# Shaping an antibody against a Penicillium velvet domain

This site on a Velvet domain-containing protein from Penicillium poses a mixed chemical problem. Its strands expose hydrophobic side chains among charged ones, and a neighbouring loop carries asparagines. An antibody Fv must cover the nonpolar surface while finding partners for the polar groups it buries.

Target sequence: MAAREFNLTFEAAPPANVRPGVPFAIPMVIAVRPIGTPASSGHHLVVNASLRDENCTAAAVELGGSLTASVISGRATFSSLMIPRPGRYRIRVMLSAATNNGVVTKEYVDSEVINVNAAA

Starting Fv: VH: QVQLVQSGAEVKKPGSSVKVSCKASGYTFDLSSYSWVRQAPGQGLEYLGIIVELFNIPNYNEKFKGRVTITADKSTSTAYMELSSLRSEDTAVYYCAREDQFEDEPRVTTMVWGQGTMVTVSS VL: DVVMTQSPLSLPVTLGQPASISCRSSQSLLDSDGDTRLYWFQQRPGQSPRRLIYKASNRDSGVPDRFSGSGSGTDFTLKISRVEAEDVGVYYCMQTIQAPHTFGQGTKLEIK

Predicted starting complex, target first:
Amino acid sequence: MAAREFNLTFEAAPPANVRPGVPFAIPMVIAVRPIGTPASSGHHLVVNASLRDENCTAAAVELGGSLTASVISGRATFSSLMIPRPGRYRIRVMLSAATNNGVVTKEYVDSEVINVNAAA
Amino acid sequence: QVQLVQSGAEVKKPGSSVKVSCKASGYTFDLSSYSWVRQAPGQGLEYLGIIVELFNIPNYNEKFKGRVTITADKSTSTAYMELSSLRSEDTAVYYCAREDQFEDEPRVTTMVWGQGTMVTVSS
Amino acid sequence: DVVMTQSPLSLPVTLGQPASISCRSSQSLLDSDGDTRLYWFQQRPGQSPRRLIYKASNRDSGVPDRFSGSGSGTDFTLKISRVEAEDVGVYYCMQTIQAPHTFGQGTKLEIK
């Protein structure tokens, strides 16, 4: 069985409501906490943000902004994120380790629903 | 869909160097790796090294003892492999391969290979 | 280095019949995260290698379901349930549990 090595939580979550094409007012911040002493604790840790439909069943097409961030002191920050199309979505944040043997994906976390509406 | 196009075939003399390029086109992911593998005529596959593009820090097969240099240029989506102090046993097809993680499924990756570059070392 | 040993090295098969290729590693390929760092590649005559199976048992996109990978620890198998003409080529296993990545010797599949 795969063992989780990290807990990922939103320290600063995406907004519950935002207008299409408007960058998030506050940067999204992920806290990355090791579980015990993970084998990956000495590697470069990186997170990527991607957009999913509200039920996390399919990838949504567009998420704008800086979609990749390094984990520094247990945190990763995504600035200028924006969603261009109206709808209901979640942001998936995927943790990976950059190792001497390449990139190894580890864990992910999904945000609460983001309502993207012109009236927001 | 990512595609990899490698530079053309080369004929080299012993003691010289060769630099092979590998250009990625199509959608690319920021956190990707390039591997370099060679195949001598009639032989199996042999690993040369890997580079994680974002950090531009390579890891090499020690067999090549500082004769191999791998770099990546993110601005042009191109990886390079240079092999110095060439010998006749370095005659081979040199392949690049790129691995990307799938953005929407954890632990799923995709991999594509270049077409190969024949390097012939002869006097 | 991790040594990867394939058998057989030559595999003549009748069209429509199954084929099985074995790969053994000199150490466990199970990583601390629970993934098995074992991969299978196909190289058709005159072509670049193509990944068929990643992490011991997962088919890549576009790979026919007649290909399957199994095994754990140090012993792995690639199976083709019904060999077709386009399956002719050389099959390699590869490990990425530690650097340098290493390949098996290859298994040449031929139609007899």

All structures and binding outcomes here are predictions, untested by experiment. HC and LC mark the antibody's heavy and light chains, each numbered sequentially. Every design is compared with the template, the best design so far.

## The heavy-chain loops and their light-chain neighbours

Q: What does HC L54Q do?

A: Predicted affinity falls, and the template stays. HC L54 rests against target V46, whereas the glutamine design cannot be placed reliably. A polar amide probably makes a poor cover for valine.

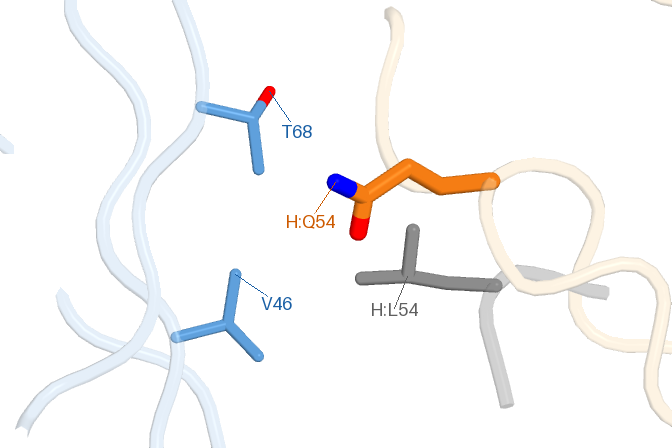
HC L54Q near target V46 and T68, with the old side chain gray, the new one orange and target residues blue. The close-ups each come from a single predicted structure, whose polar contacts are dashed; only those that persist from model to model count as bonds in the text.

Q: How does HC L31D/D104S with LC R37K fare?

A: It is a poorer predicted binder and is dropped. In the template, HC L31 covers target V46 and V103, HC D104 hydrogen-bonds through its backbone to target R52 and R92, and LC R37 meets target V104. The new design has no dependable pose. Placing a charge beside valines is a plausible cause, though no change is isolated.

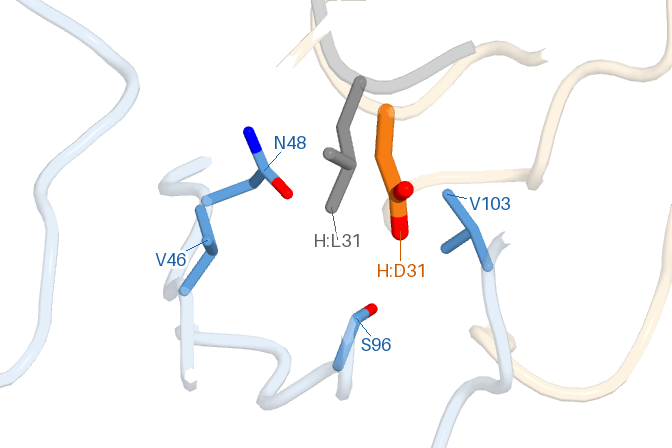
HC L31D, laid onto the template's pose, near target V46, N48 and V103.

Q: What follows from HC R107K?

A: Predicted affinity holds level, so arginine stays. Lysine loses the hydrogen bonds to target T105 and the K106 backbone. Neighbours may compensate, as HC Q101 now bonds to target T105 and HC E103 to target S50.

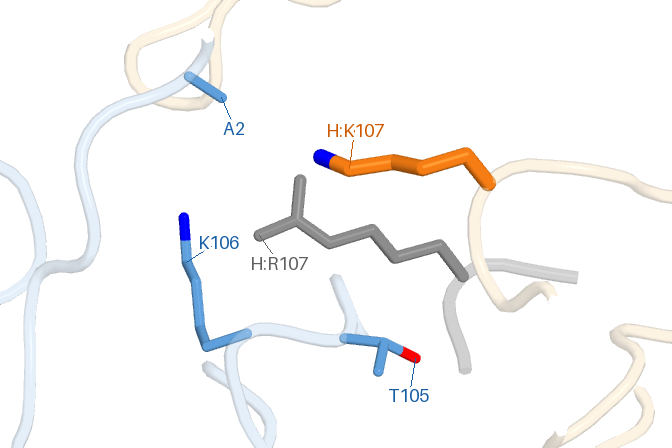
HC R107K beside target A2, T105 and K106.

Q: What about HC R107W with LC H101Y?

A: The modelled interaction is about as strong, and neither change is kept. Tryptophan trades arginine's hydrogen bonds for packing against target M1, T105, K106 and E107. Tyrosine bonds to the backbone of target N101, a residue histidine only leans on. These exchanges appear to balance.

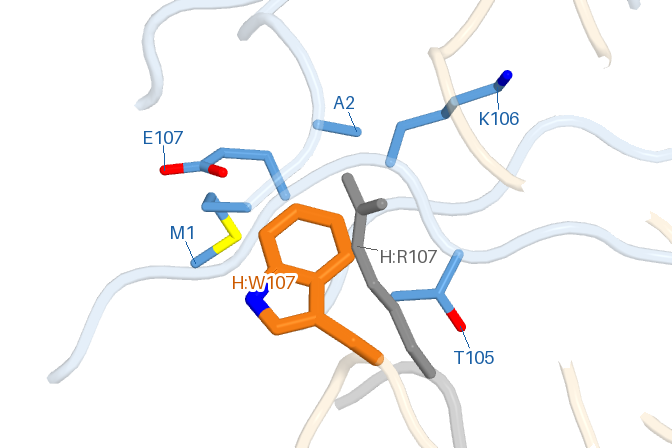
HC R107W among target M1, T105, K106 and E107.

Q: Does HC F29Y matter?

A: Predicted binding is much the same, and the template stands. Either ring only grazes target N48, so the added hydroxyl seems to have little to do.

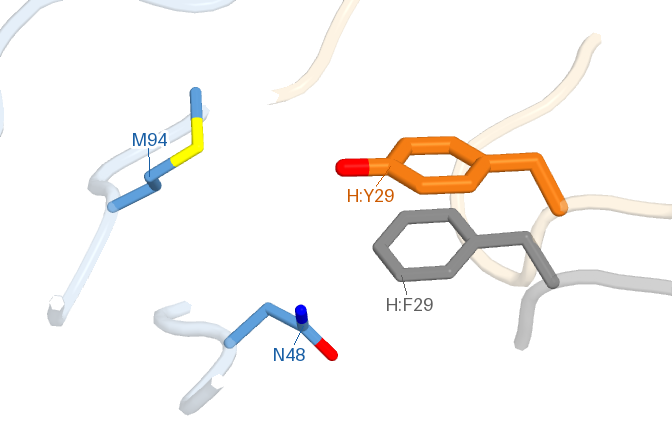
HC F29Y near target N48 and M94.

## Around the target's N-terminus and asparagine loop

Q: What happens with LC G34V?

A: Predicted affinity hardly moves, so glycine remains. It brushes target M1 and A2, and valine finds no lasting contact, suggesting that the extra bulk goes unused.

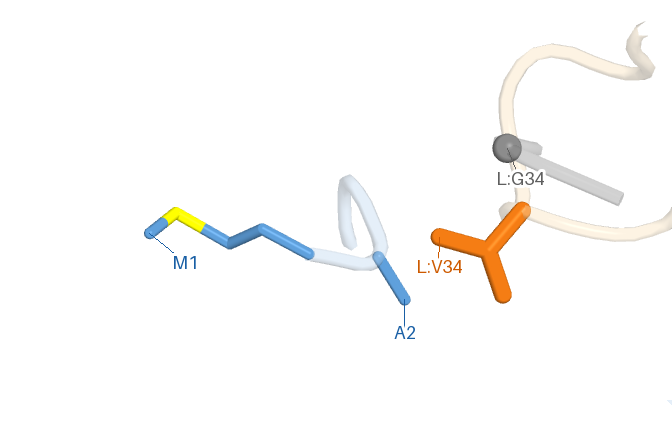
LC G34V near target M1 and A2.

Q: How does HC R107T with LC A99S compare?

A: It is about as likely to bind, by the model, and is not adopted. Threonine gives up the bonds to target T105 and K106, and serine loses alanine's backbone bond to target N101. A new salt bridge from HC D104 to target R52 may offset this.

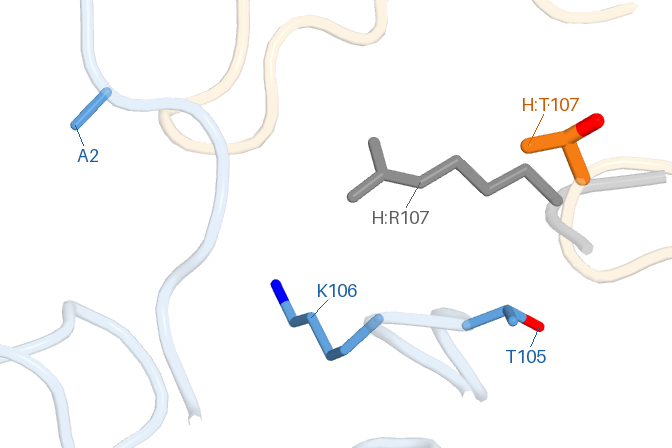
HC R107T beside target A2, T105 and K106.

Q: What is the effect of LC Q98H?

A: The modelled interaction is essentially unchanged, as is the template. Glutamine only skims target N101 and histidine has no stable partner, so there is probably little to lose.

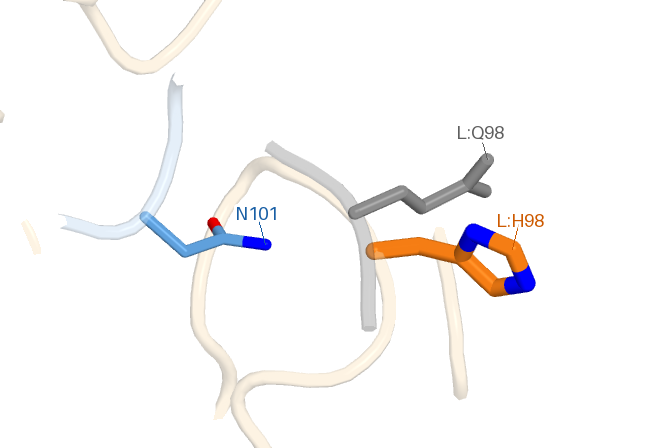
LC Q98H near target N101.

Q: What does LC H101R do?

A: Predicted affinity rises sharply, and this design becomes the template. Where histidine simply rests against target N101, arginine hydrogen-bonds to both its backbone and its side chain. HC I50 and LC A99 also close in on that asparagine. Arginine's reach and multiple donors likely explain the gain, since the earlier tyrosine bonds only to the backbone.

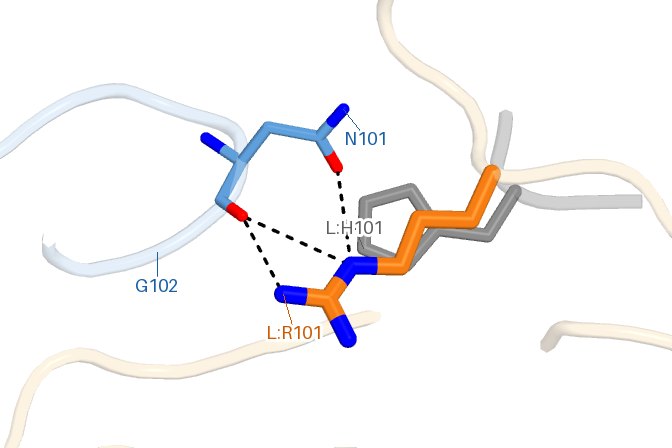
LC H101R beside target N101 and G102.

## The strand face and its borders

Q: How does HC L31F/S33G/F55N fare?

A: The combination is predicted to weaken binding and is set aside. HC F31 spreads over target V46, V47, N48 and T68 but leaves V103, while HC G33 loses a faint touch on target G102. HC N55 retains little of phenylalanine's packing against target H44, V46 and A98. Lost hydrophobic cover may be responsible, but the changes cannot be separated.

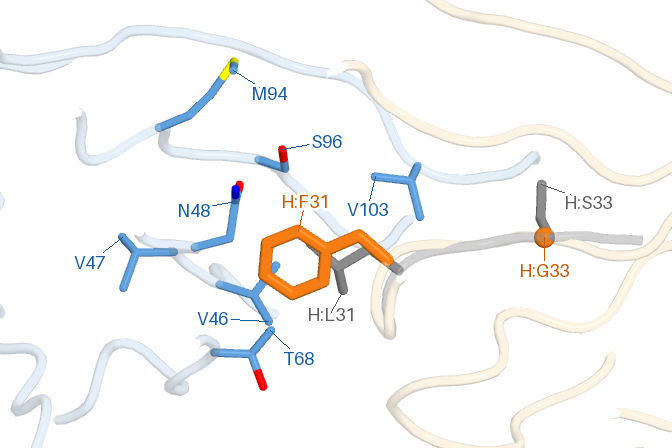
HC L31F/S33G near target V46, N48, T68 and V103.

Q: What follows from HC V52I/Q101P?

A: The modelled interaction gets much weaker, so the template stays. HC I52 keeps valine's contact with target G102 but loses V103, which now forms a backbone hydrogen bond with HC P101. The pose shifts, and HC P106 comes off target M94 and Y108. The new contacts apparently cannot repay that displacement, whichever change causes it.

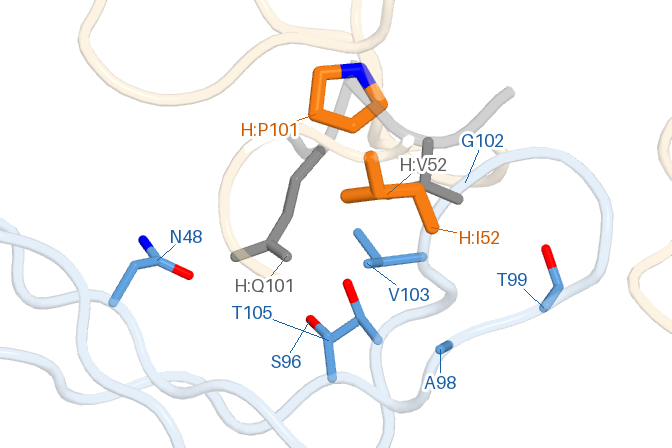
HC V52I/Q101P near target A98, G102, V103 and T105.

Q: What about HC S32N/D104G?

A: This is a better predicted binder, and both changes carry forward. HC N32 gains only a light touch on target V103. Glycine gives up aspartate's salt bridge to target R52, but its backbone bonds to target R52 and R92, and HC E105 takes over the bridge. Added flexibility may let the loop settle, although neither change is tested alone.

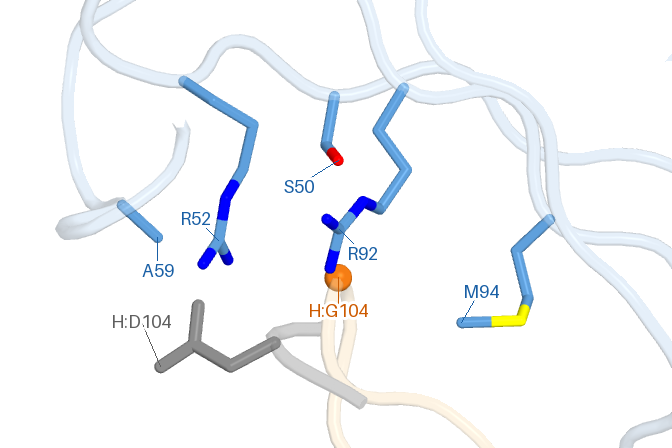
HC D104G near target R52, A59 and R92.

Q: What happens with HC L54S and LC R101Y?

A: Predicted affinity falls steeply, and both are discarded. The design removes the leucine covering target V46 and the arginine holding target N101, and no reliable pose emerges. Earlier results at these positions suggest that both losses contribute.

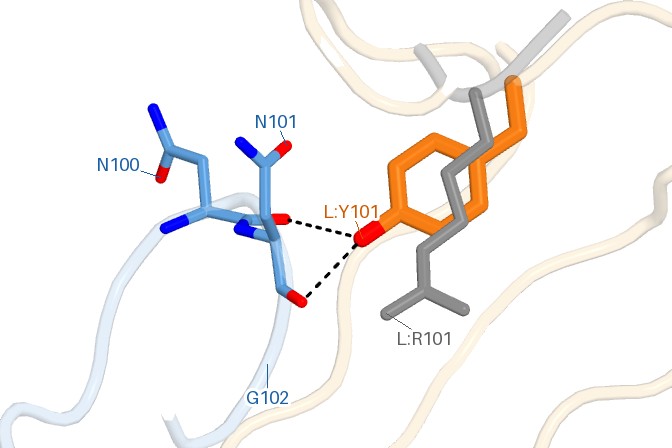
LC R101Y beside target N100, N101 and G102.

Q: Does HC E103P matter?

A: It is predicted to strengthen binding and joins the template. Glutamate lies against target S50, while proline only brushes target N48 and S50. Elsewhere, HC I57 gains contact with target H44. The local contacts do not explain the gain, though proline may stiffen the loop in a useful shape.

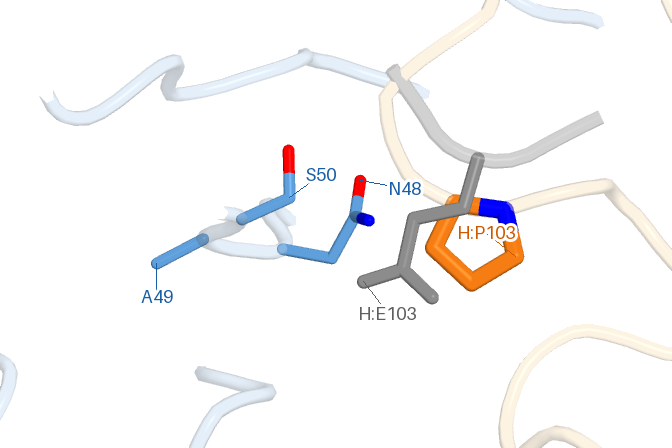
HC E103P near target N48, A49 and S50.

## The rims and the hydrophobic patch

Q: What is the effect of LC G34S?

A: Predicted binding stays level, and glycine is retained. Its slight contact with target A2 disappears, while LC D33 gains a salt bridge to target K106. Like valine, serine finds no steady partner itself.

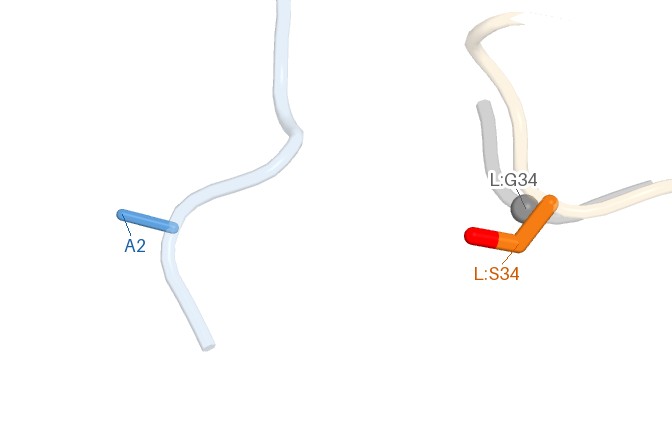
LC G34S near target A2.

Q: How does HC F55I compare?

A: It is an equally good predicted binder, or nearly so, and phenylalanine stays. Isoleucine covers the same target residues, H44 and A98, although HC I57 slips off target H44. Hydrophobic bulk seems to matter more here than an aromatic ring.

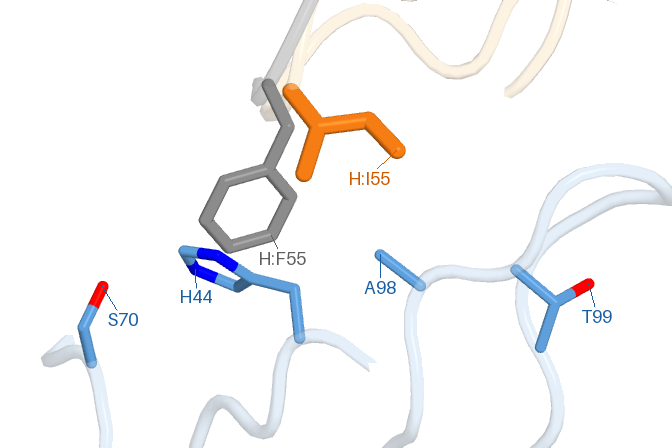
HC F55I beside target H44 and A98.

Q: What does HC L31I with LC D33Y/R37G do?

A: The modelled interaction gets stronger, and all the changes are kept. HC I31 reaches target N48 and V103 as well as V46, which leucine already covers. LC Y33 replaces aspartate's glancing contacts with packing against target A2, E5 and K106 and a hydrogen bond to target E107. LC G37 gives up a marginal touch on target V104. Broader packing is a likely reason, but no single change can take the credit.

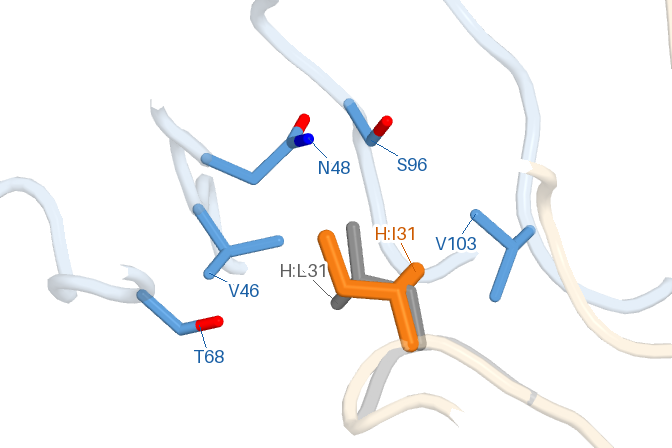
HC L31I among target V46, N48 and V103.

## The whole interface

The best design overall carries HC L31I/S32N/E103P/D104G and LC D33Y/R37G/H101R, and is a far better predicted binder than the start.

Final Fv: VH: QVQLVQSGAEVKKPGSSVKVSCKASGYTFDINSYSWVRQAPGQGLEYLGIIVELFNIPNYNEKFKGRVTITADKSTSTAYMELSSLRSEDTAVYYCAREDQFPGEPRVTTMVWGQGTMVTVSS VL: DVVMTQSPLSLPVTLGQPASISCRSSQSLLDSYGDTGLYWFQQRPGQSPRRLIYKASNRDSGVPDRFSGSGSGTDFTLKISRVEAEDVGVYYCMQTIQAPRTFGQGTKLEIK

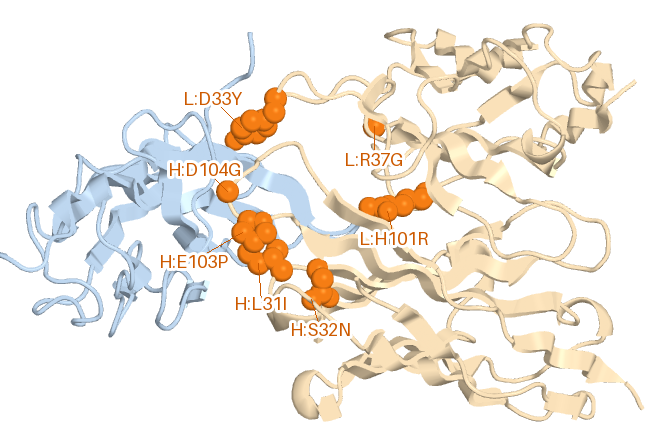
The final complex, with the target pale blue, the binder pale orange and side chains that differ from the start as orange spheres.

The predictions most clearly favor arginine at LC 101, where it can hydrogen-bond to both the backbone and the side chain of target N101. They also favor hydrophobic side chains at HC 31, 52, 54 and 55, covering target H44, V46, A98 and V103. At HC 55, isoleucine serves about as well as phenylalanine.

In the third heavy-chain loop, the model prefers proline at HC 103, with HC G104 offering its backbone to target R52 and R92, HC E105 pairing with target R52, and HC P106 lying on target M94 and Y108. Tyrosine at LC 33 extends the interface to target E5 and E107. Support for HC I31, HC G104 and LC Y33 comes only from combined changes.

The substitutions tried at HC 29, HC 107, LC 34 and LC 98 make little predicted difference. What the predictions argue against is placing polar or charged side chains over the hydrophobic patch, giving up LC R101, or shifting the pose so that HC P106 leaves the strands.